# Improving a Three-Helix Minibinder One Variant at a Time

The target is the tail assembly chaperone from Pseudomonadota; the sequence shown may be one domain of it.

Target sequence: MFQIAGQSDQIKYPVKVQFTEESGKTATKTFTAHFPRLPQSEIDDLVSRAKPADSANPLGVDDRLTDDELARKILIGWDDVTDDQGQPVEFSPAMRDKLLDIHPVRPSVIAAWFEQITGGKRKN

Starting binder, the first template: SMLRERLIKQLKAFLKQVQDLYNATKNEHVKEGLSDIMEDIKELIYELEHGDLDYIEERGIEAKRNELQAIYGSLFAVANQ

The two are predicted to dock like this:
Amino acid sequence: MFQIAGQSDQIKYPVKVQFTEESGKTATKTFTAHFPRLPQSEIDDLVSRAKPADSANPLGVDDRLTDDELARKILIGWDDVTDDQGQPVEFSPAMRDKLLDIHPVRPSVIAAWFEQITGGKRKN
Amino acid sequence: SMLRERLIKQLKAFLKQVQDLYNATKNEHVKEGLSDIMEDIKELIYELEHGDLDYIEERGIEAKRNELQAIYGSLFAVANQ
């Protein structure tokens, strides 16, 4: 049964981030992103504007979103992010920008968002 | 689609690049990371070639490729220290 009202305005979704350690060994660390619950029309707009610039998709420069702009729009909160002392780091725009600047957090967040808006159908 | 075909070509070239570093490095941890990346790249190529993907799903694969390229860059740096 589908109920129209009472939905949260945020979606909690896991982000798996793979890191390369100093030795060359890899590790996977996970945090929970809060994504906005968007109307389908806004999802379609974001996806259209986030297309790479190329001859097959010639959108104007002012209409396009970079990966950085997209990630800042979709990451509106988190759980399970800690500092080097193990203390929780509260979400803020400043801390969001610092987190997204850590390779490869930005592409990991974007991949998780695309997975979320397809209901998790993307496999890999 | 044009995105699908471009991604397949880019991922196949990336796979060869990763394979070449795998064969060249003596660091066993780097080899393990490169092996994991190669498996992920092969899965992405398979989904693009055989999956019934819409454009949104193709964009998700593009973002995953960008993630793997960043990991490769880090592994490349360690391998060449």
């Amino acid at each position: 049964m589908f109920q129209i009202a009472g939905q949260s305005d945020q979606i909690k979704y896991p982000v798996k981030v793979q890191f390369t350690e100093e030795s060359g060994k890899t590790a996977t660390k996970t945090f929970t992103a809060h994504f906005p619950r968007l109307p389908q029309s806004e999802i379609d707009d974001l996806v259209s504007r986030a297309k790479p610039a190329d001859s097959a998709n010639p959108l104007g420069v002012d209409d396009r979103l970079t990966d950085d702009e997209l990630a800042r729009k979709i990451l509106i909160g988190w759980d399970d992010v800690t500092d080097d002392q193990g203390q929780p780091v509260e979400f803020s725009p400043a801390m969001r920008d610092k987190l997204l600047d850590i390779h490869p957090v930005r592409p990991s967040v974007i991949a998780a968002w695309f997975e979320q808006i397809t209901g998790g159908k993307r496999k890999n | 689609s044009m995105l699908r075909e471009r991604l397949i070509k880019q991922l196949k070239a990336f796979l060869k690049q990763v394979q070449d570093l795998y064969n060249a490095t003596k660091n066993e941890h780097v080899k393990e990371g490169l092996s994991d990346i190669m498996e992920d790249i092969k899965e992405l190529i398979y989904e693009l070639e055989h999956g019934d993907l819409d454009y949104i799903e193709e964009r998700g694969i593009e973002a995953k490729r960008n993630e793997l390229q960043a990991i490769y860059g880090s592994l490349f740096a360690v391998a060449n220290q």

Every complex described here is a computer model, and every outcome is a prediction drawn from such models, not a laboratory measurement.

1. The first variant carries one substitution, Arg59Met, in the binder's third helix. In the template, Arg59 packs on the target's Ala50 and Phe114, and its side chain hydrogen-bonds to the backbone of Ala50. Methionine is uncharged and cannot make that hydrogen bond. By the score, the variant is inferior, and the template stays. The model does not place Met59 with confidence, so its new contacts cannot be read. Loss of the hydrogen bond is a possible reason, though only an inference.

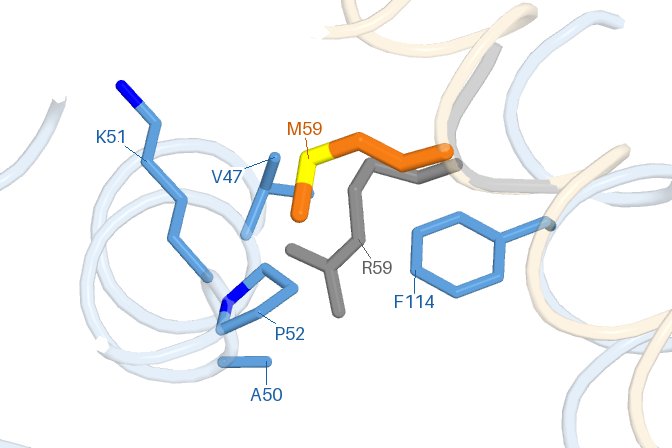
Close-up of Arg59Met laid onto the template's pose, with the old side chain gray, the new one orange and target residues Val47, Ala50, Lys51, Pro52 and Phe114 among those in blue. Throughout, dashed lines are the polar contacts of just the one model drawn; the text follows the consensus of the predictions, so the two can differ.

2. Two substitutions come together here, Ala63Met/Ser74Ala, both in helix 3. Ala63 is a small residue resting against the target's Ile110 and Ala111, while Ser74 lies further along the helix against Thr20 on a target strand. The pair makes the binder inferior by the score, so the template is kept. Neither new side chain has a reliable modeled position. Methionine may be too bulky for the space beside Ala111, or the loss of serine's hydroxyl may matter; this variant cannot separate the two.

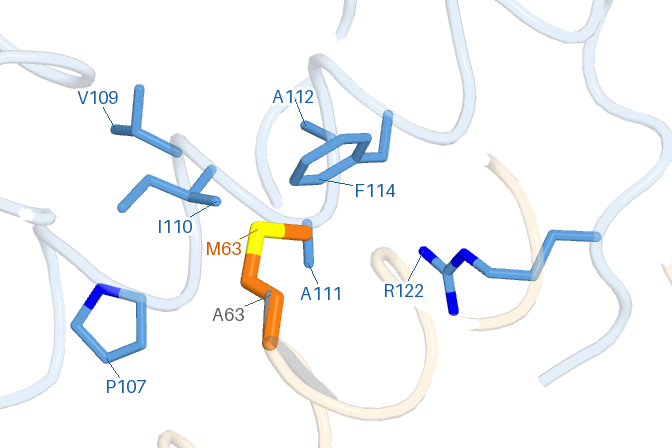
Close-up of Ala63Met laid onto the template's pose, with target residues including Ile110, Ala111 and Phe114.

3. The next variant is Ala63Leu/Glu67Pro. Ala63 again starts against the target's Ile110 and Ala111. Glu67, one helical turn further on, packs on Pro104, Pro107 and Ser108 and also hydrogen-bonds to Ser108. This variant too is inferior by the score, and the template does not change. The contacts of Leu63 and Pro67 cannot be assigned with confidence. Proline cannot offer the side-chain hydrogen bond that glutamate makes and tends to disrupt helices, which is a likely part of the cost, but the share owed to leucine is unknown.

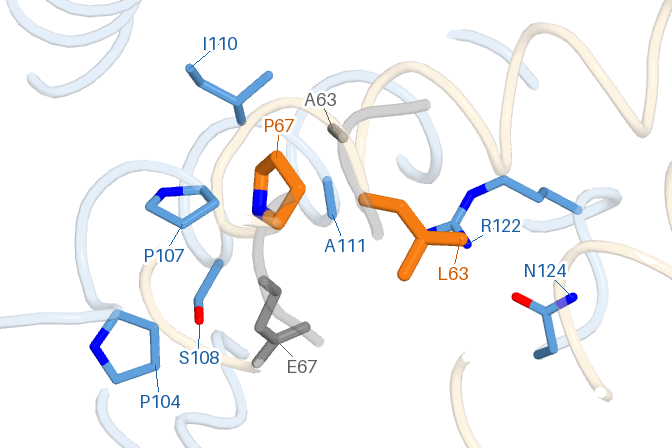
Close-up of Ala63Leu/Glu67Pro laid onto the template's pose, with target residues including Pro104, Pro107, Ser108, Ile110 and Ala111.

4. Glu67Pro is now tried alone, with Ala63 left as it was. The residue being replaced is the same glutamate, packed on the target's Pro104, Pro107 and Ser108 and hydrogen-bonded to Ser108. Once more the score calls the variant inferior, and the template remains. Proline on its own is therefore enough to bring a predicted loss, although its exact position in the complex is uncertain. The probable reason is the one given before: a helix-disrupting residue with no polar side chain to offer Ser108.

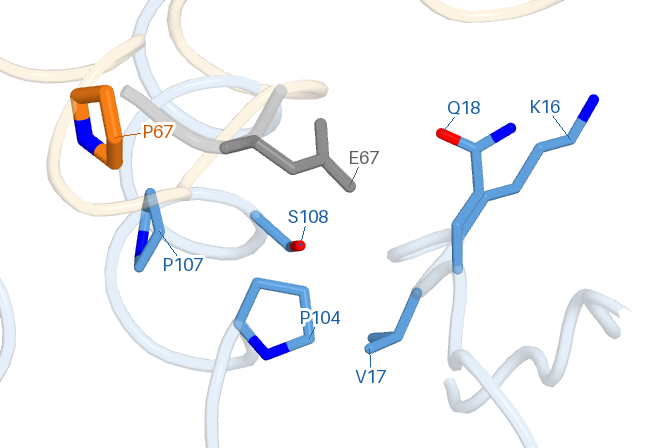
Close-up of Glu67Pro laid onto the template's pose, with target residues Lys16, Val17, Gln18, Pro104, Pro107 and Ser108.

5. Glu57Asp is a conservative substitution in helix 3: the negative charge stays, but the side chain becomes one carbon shorter. In the template, Glu57 packs on the target's Thr118. Despite the similar chemistry, the variant is inferior by the score and is not carried forward. Asp57 has no dependable modeled contacts. It may simply be too short to cover Thr118 as glutamate does, an inference based on size alone.

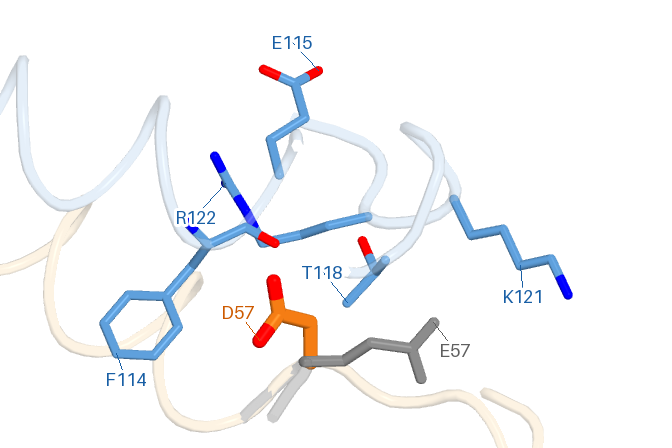
Close-up of Glu57Asp laid onto the template's pose, with target residues Phe114, Glu115, Thr118, Lys121 and Arg122.

6. Asn27Tyr/Tyr55Trp changes a loop residue and a helix 3 residue. Asn27 makes only slight contact with the target's Ser23, and Tyr55 packs on Val47 and Lys51. The score puts this variant level with the template, which is retained. Trp55 packs on the same two target residues, while Tyr27 has no lasting contact. Nearby, the side chain of the binder's His29 gains a hydrogen bond to the backbone of Ser23 but no longer packs on Lys25. One large aromatic residue replacing another at position 55 plausibly explains the small effect.

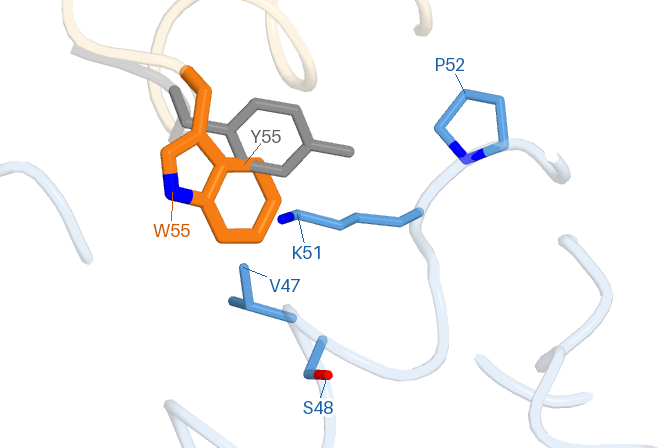
Close-up of Tyr55Trp, with target residues Val47, Ser48, Lys51 and Pro52.

7. Ile56Asn replaces a greasy side chain in helix 3 with a polar one. Ile56 packs on the target's Val47, Ile117 and Thr118, a largely hydrophobic setting. The variant is inferior by the score, so isoleucine stays in the template. No trustworthy contacts are available for Asn56. The likely reason is polarity: asparagine gives up hydrophobic packing against Val47 and Ile117 and brings a side chain that prefers water.

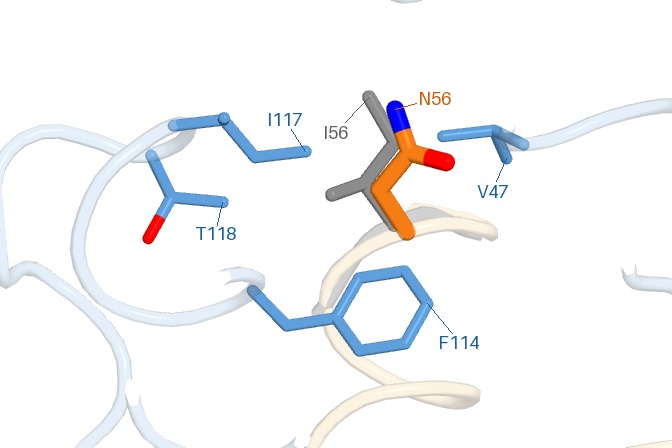
Close-up of Ile56Asn laid onto the template's pose, with target residues Val47, Phe114, Ile117 and Thr118.

8. Glu58Met/Arg59Met returns to position 59 and adds its neighbor. Glu58 has no steady contact with the target; Arg59 has its packing on Ala50 and Phe114 and its hydrogen bond to the backbone of Ala50. This variant is far superior by the score and becomes the new template. Met59 now packs on the target's Val47 and Phe114, and Met58 still touches nothing steadily. Ala63 shifts from Ile110 and Ala111 to Phe114, Glu67 gains Ala111, and the backbone of Ala70 hydrogen-bonds to His103. Ile56 no longer packs on Thr118. Methionine suits hydrophobic Val47 and Phe114, but Arg59Met alone was inferior, so the gain belongs to the pair; the contacts do not show what Met58 adds.

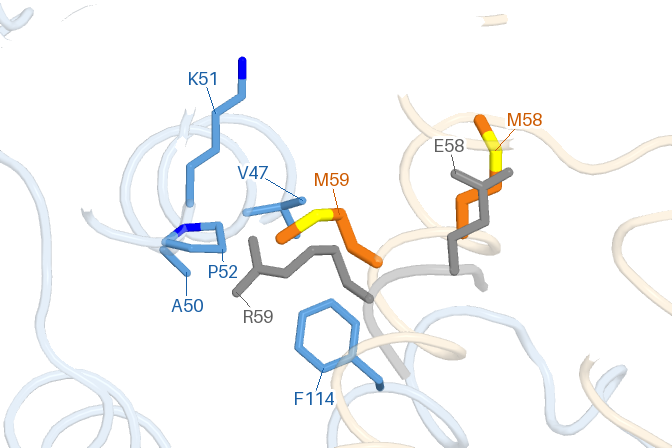
Close-up of Glu58Met/Arg59Met, with target residues Val47, Ala50, Lys51, Pro52 and Phe114.

9. Glu43Ile/Leu44Asp moves to helix 2, at the edge of the interface. In the new template, Glu43 makes slight contact with the target's Asn124 and Leu44 with Arg122. The variant is far inferior by the score, and the template holds. Neither replacement is confidently placed. Such minor starting contacts do not account for so large a drop. Swapping a charged residue for a greasy one, and a greasy one for a charged one, might disturb the binder itself, but that is a guess.

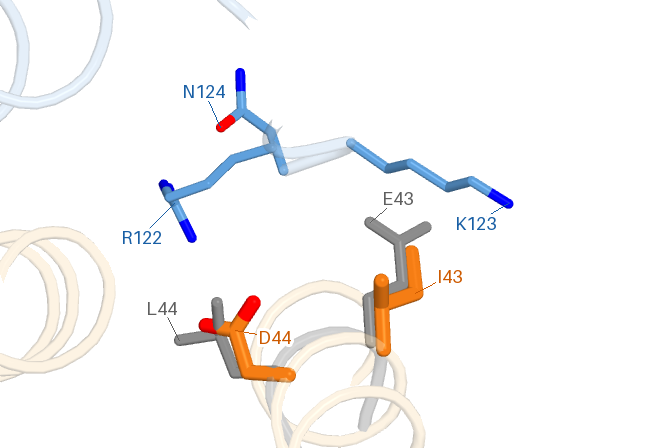
Close-up of Glu43Ile/Leu44Asp laid onto the template's pose, with target residues Arg122, Lys123 and Asn124.

10. Ile56Ser/Ile61Met alters two isoleucines in helix 3. Ile56 packs on the target's Val47 and Ile117, and Ile61 makes a minor contact with Arg122. Together the substitutions leave the binder far inferior by the score, and the template is unchanged. The model gives no firm contacts for either new residue. Serine is small and polar, so it probably fills the hydrophobic site around Val47 and Ile117 poorly, as asparagine seemed to. How much Met61 contributes is unresolved.

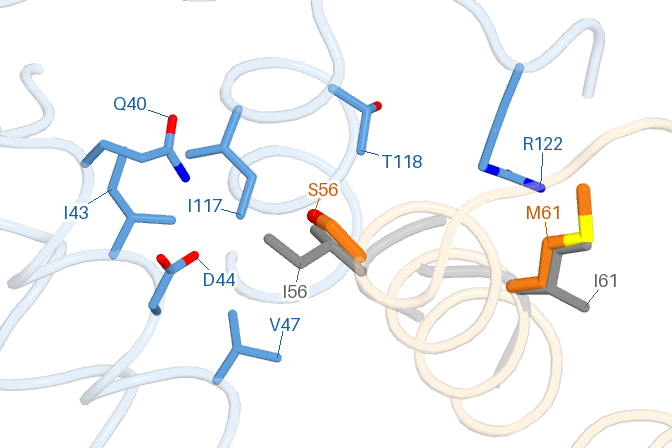
Close-up of Ile56Ser/Ile61Met laid onto the template's pose, with target residues including Val47, Ile117, Thr118 and Arg122.

11. Ile56Tyr/Gly60Asp tests a large aromatic residue at position 56 and adds a negative charge at position 60. Ile56 sits against the target's Val47 and Ile117; Gly60 is in slight contact with Phe114 and Arg122. Again the result is far inferior by the score, and the template stands. The new side chains cannot be located reliably. Tyrosine may be too large for the space isoleucine occupies, and aspartate puts charge and bulk where glycine had neither, next to Phe114. The two effects cannot be told apart.

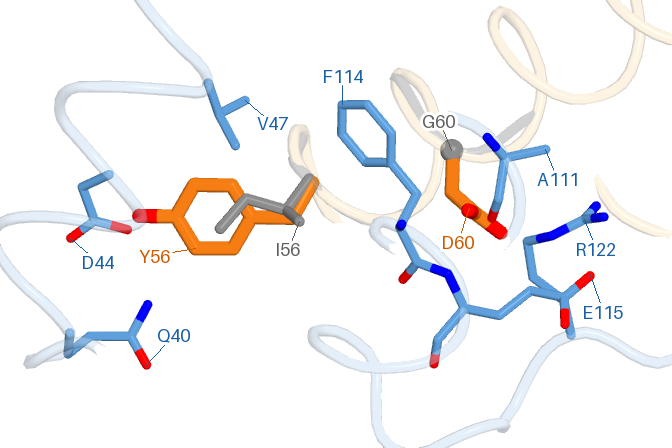
Close-up of Ile56Tyr/Gly60Asp laid onto the template's pose, with target residues including Val47, Ala111, Phe114 and Arg122.

12. Ser74Ala appears here by itself. In the current template, Ser74 makes slight contacts with the target's Thr20 and His103. Removing its hydroxyl group gives a variant that is inferior by the score, so serine is kept. Ala74 retains a light touch on Thr20 but loses His103. The smaller, nonpolar side chain may explain the loss, and the result suggests that Ser74Ala could have contributed to the earlier setback with Ala63Met, though that test used a different template.

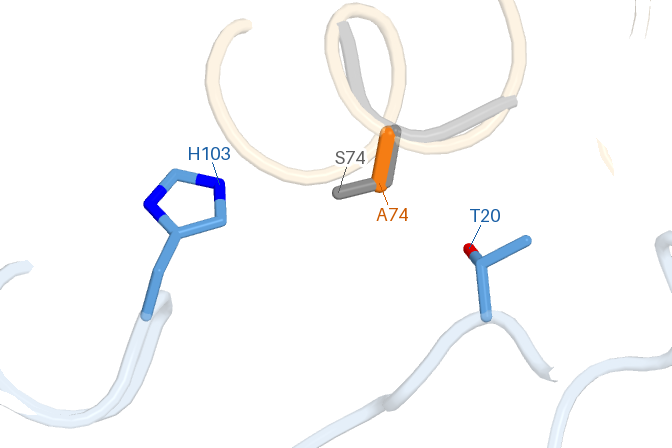
Close-up of Ser74Ala, with target residues Thr20 and His103.

13. Glu67Gln keeps the size of the side chain nearly constant and removes its negative charge. Glu67 packs on the target's Pro107, Ser108 and Ala111 and hydrogen-bonds to Ser108. The variant is superior by the score and becomes the template. Gln67 keeps all of those contacts and adds a side-chain hydrogen bond to the backbone of Lys16. Elsewhere, Tyr55 stops packing on Lys51, and the hydrogen bond from Ala70's backbone to His103 disappears. A neutral, polar amide able to bond with both Ser108 and Lys16 is the likely source of the predicted gain.

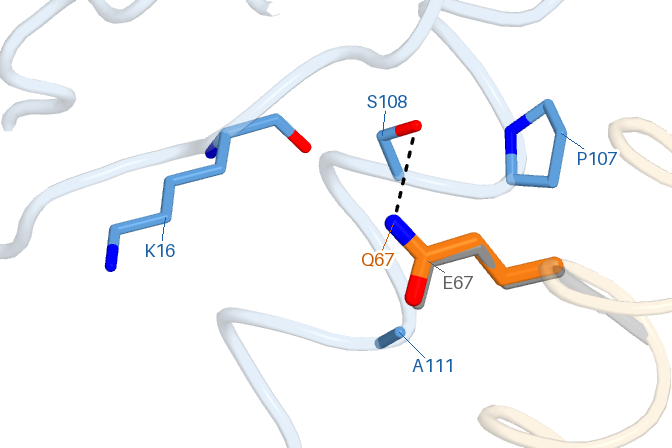
Close-up of Glu67Gln, with target residues Lys16, Pro107, Ser108 and Ala111.

14. Lys64Val/Val78Pro changes two more helix 3 positions. Lys64 only grazes the target's Ala111, whereas Val78, near the end of the helix, packs on Thr20. By the score this variant is far inferior, and the template carries on. Neither Val64 nor Pro78 has a clear modeled placement. Proline's tendency to disrupt helices is a reasonable suspect, but with Lys64Val present as well, the blame cannot be assigned.

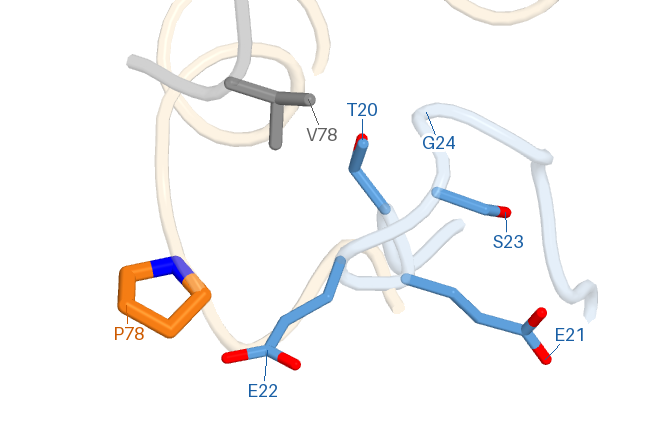
Close-up of Val78Pro laid onto the template's pose, with target residues Thr20, Glu21, Glu22, Ser23 and Gly24.

15. Leu75Ile/Gln81Ala affects the far end of helix 3 and the tail that follows. Leu75 lightly contacts the target's Thr20 and Gly24, and Gln81 brushes Glu22. The score shows no real difference, and the template is left as it is. Ile75 packs on Thr20, while Ala81 has no steady contact. Leucine and isoleucine are equally greasy and alike in size, which fits the flat result.

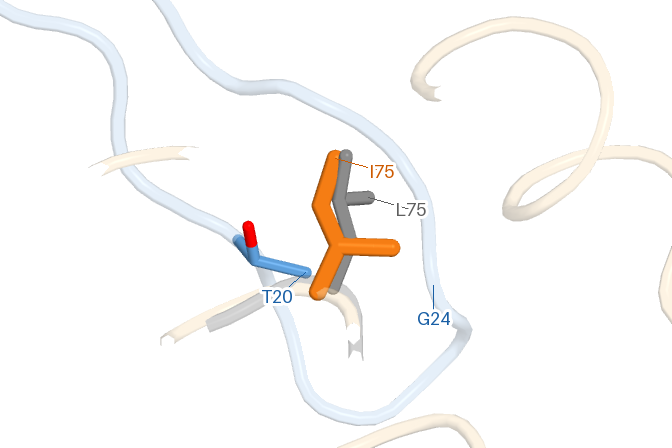
Close-up of Leu75Ile, with target residues Thr20 and Gly24.

16. His29Lys sits in helix 2, where His29 packs on the target's Ser23, Gly24 and Lys25. The variant comes out on a par with the template by the score, and histidine is retained. Lys29 still packs on Gly24 and Lys25 but not on Ser23. The backbone of the binder's Glu57 also gains a hydrogen bond to Arg122. Placing a positive charge near Lys25 might be expected to cost something, yet no net change is predicted.

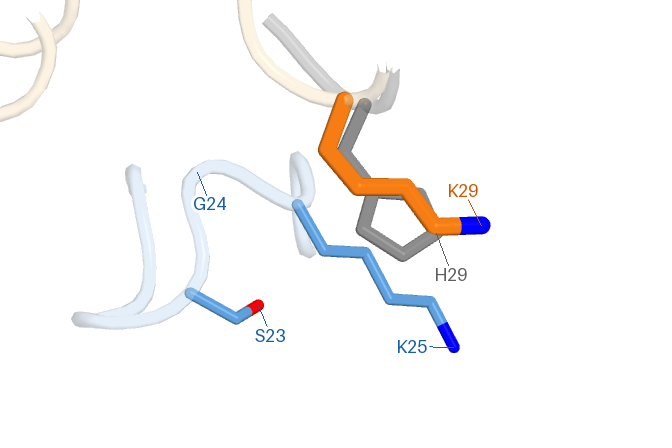
Close-up of His29Lys, with target residues Ser23, Gly24 and Lys25.

17. Arg6Lys preserves the positive charge in helix 1. Arg6 forms a salt bridge with the target's Asp54. By the score, the variant is neither superior nor inferior, and the template keeps arginine. Lys6 makes no steady contact, so the salt bridge is gone, while Tyr55 again packs on Lys51. The salt bridge may therefore add little to predicted binding, perhaps because charged groups pay a price for leaving water.

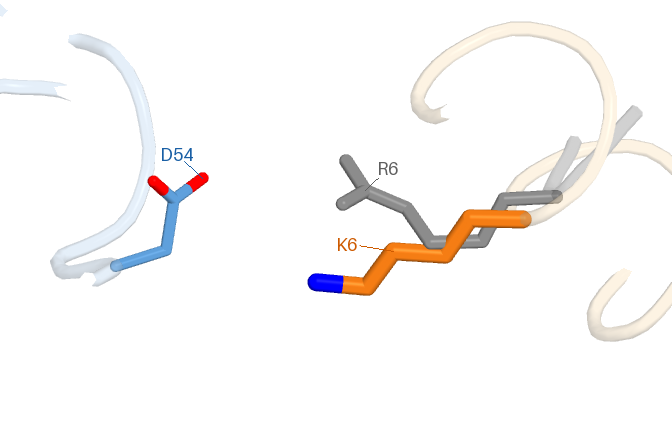
Close-up of Arg6Lys, with target residue Asp54.

18. Ser74Asn/Leu75Tyr enlarges two neighboring side chains in helix 3. Ser74 lightly contacts the target's Thr20, and Leu75 makes minor contacts with Thr20 and Gly24. The variant matches the template by the score and does not replace it. Asn74 lightly touches Gln18, Thr20, His103 and Pro104; Tyr75 packs on Thr20 and hydrogen-bonds to Thr26. Tyr55 regains Lys51, but Gln67 loses its hydrogen bond to the backbone of Lys16. That loss may offset the new contacts.

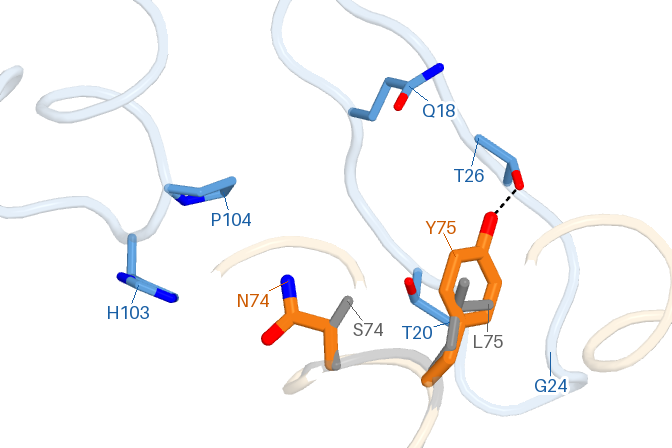
Close-up of Ser74Asn/Leu75Tyr, with target residues Gln18, Thr20, Gly24, Thr26, His103 and Pro104.

The best design overall is the template set by Glu67Gln. It differs from the starting binder by Glu58Met, Arg59Met and Glu67Gln, and is far superior to it by the score.

Final design: SMLRERLIKQLKAFLKQVQDLYNATKNEHVKEGLSDIMEDIKELIYELEHGDLDYIEMMGIEAKRNQLQAIYGSLFAVANQ

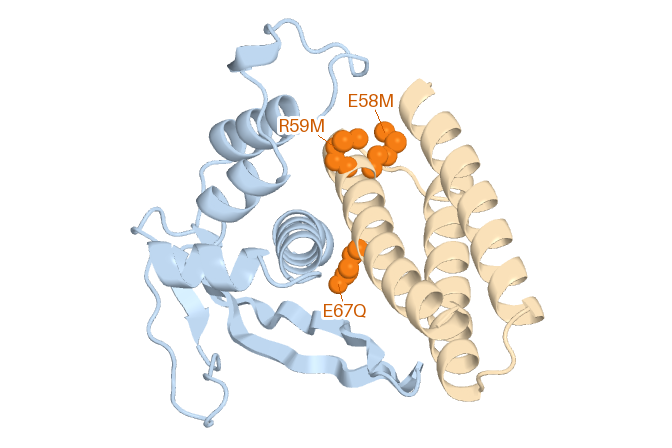
The whole final complex, with the target pale blue, the binder pale orange and the side chains that differ from the start shown as orange spheres.

What does this target want from a binder? The predictions favor a third helix that carries most of the interface. Position 56 calls for isoleucine against the target's Val47 and Ile117: asparagine alone was inferior, and serine and tyrosine each fell far behind, though in company with other changes. Position 59 accepts methionine against Val47 and Phe114, but only the version with Met58 did well. Position 67 favors a neutral, polar glutamine that can hydrogen-bond to Ser108 and the backbone of Lys16; proline there is best avoided. Glutamate at position 57 is preferred to the shorter aspartate, and in the final model it forms a salt bridge with Arg122.

Serine at position 74 is preferred to alanine, while asparagine was tolerated alongside Tyr75. Positions 6, 29, 55 and 75 look more forgiving, since the similar or larger side chains tried there left the score level. Larger residues at position 63, the paired changes at 43 and 44, and proline at 78 appeared only in losing combinations, so they call for caution rather than a firm rule.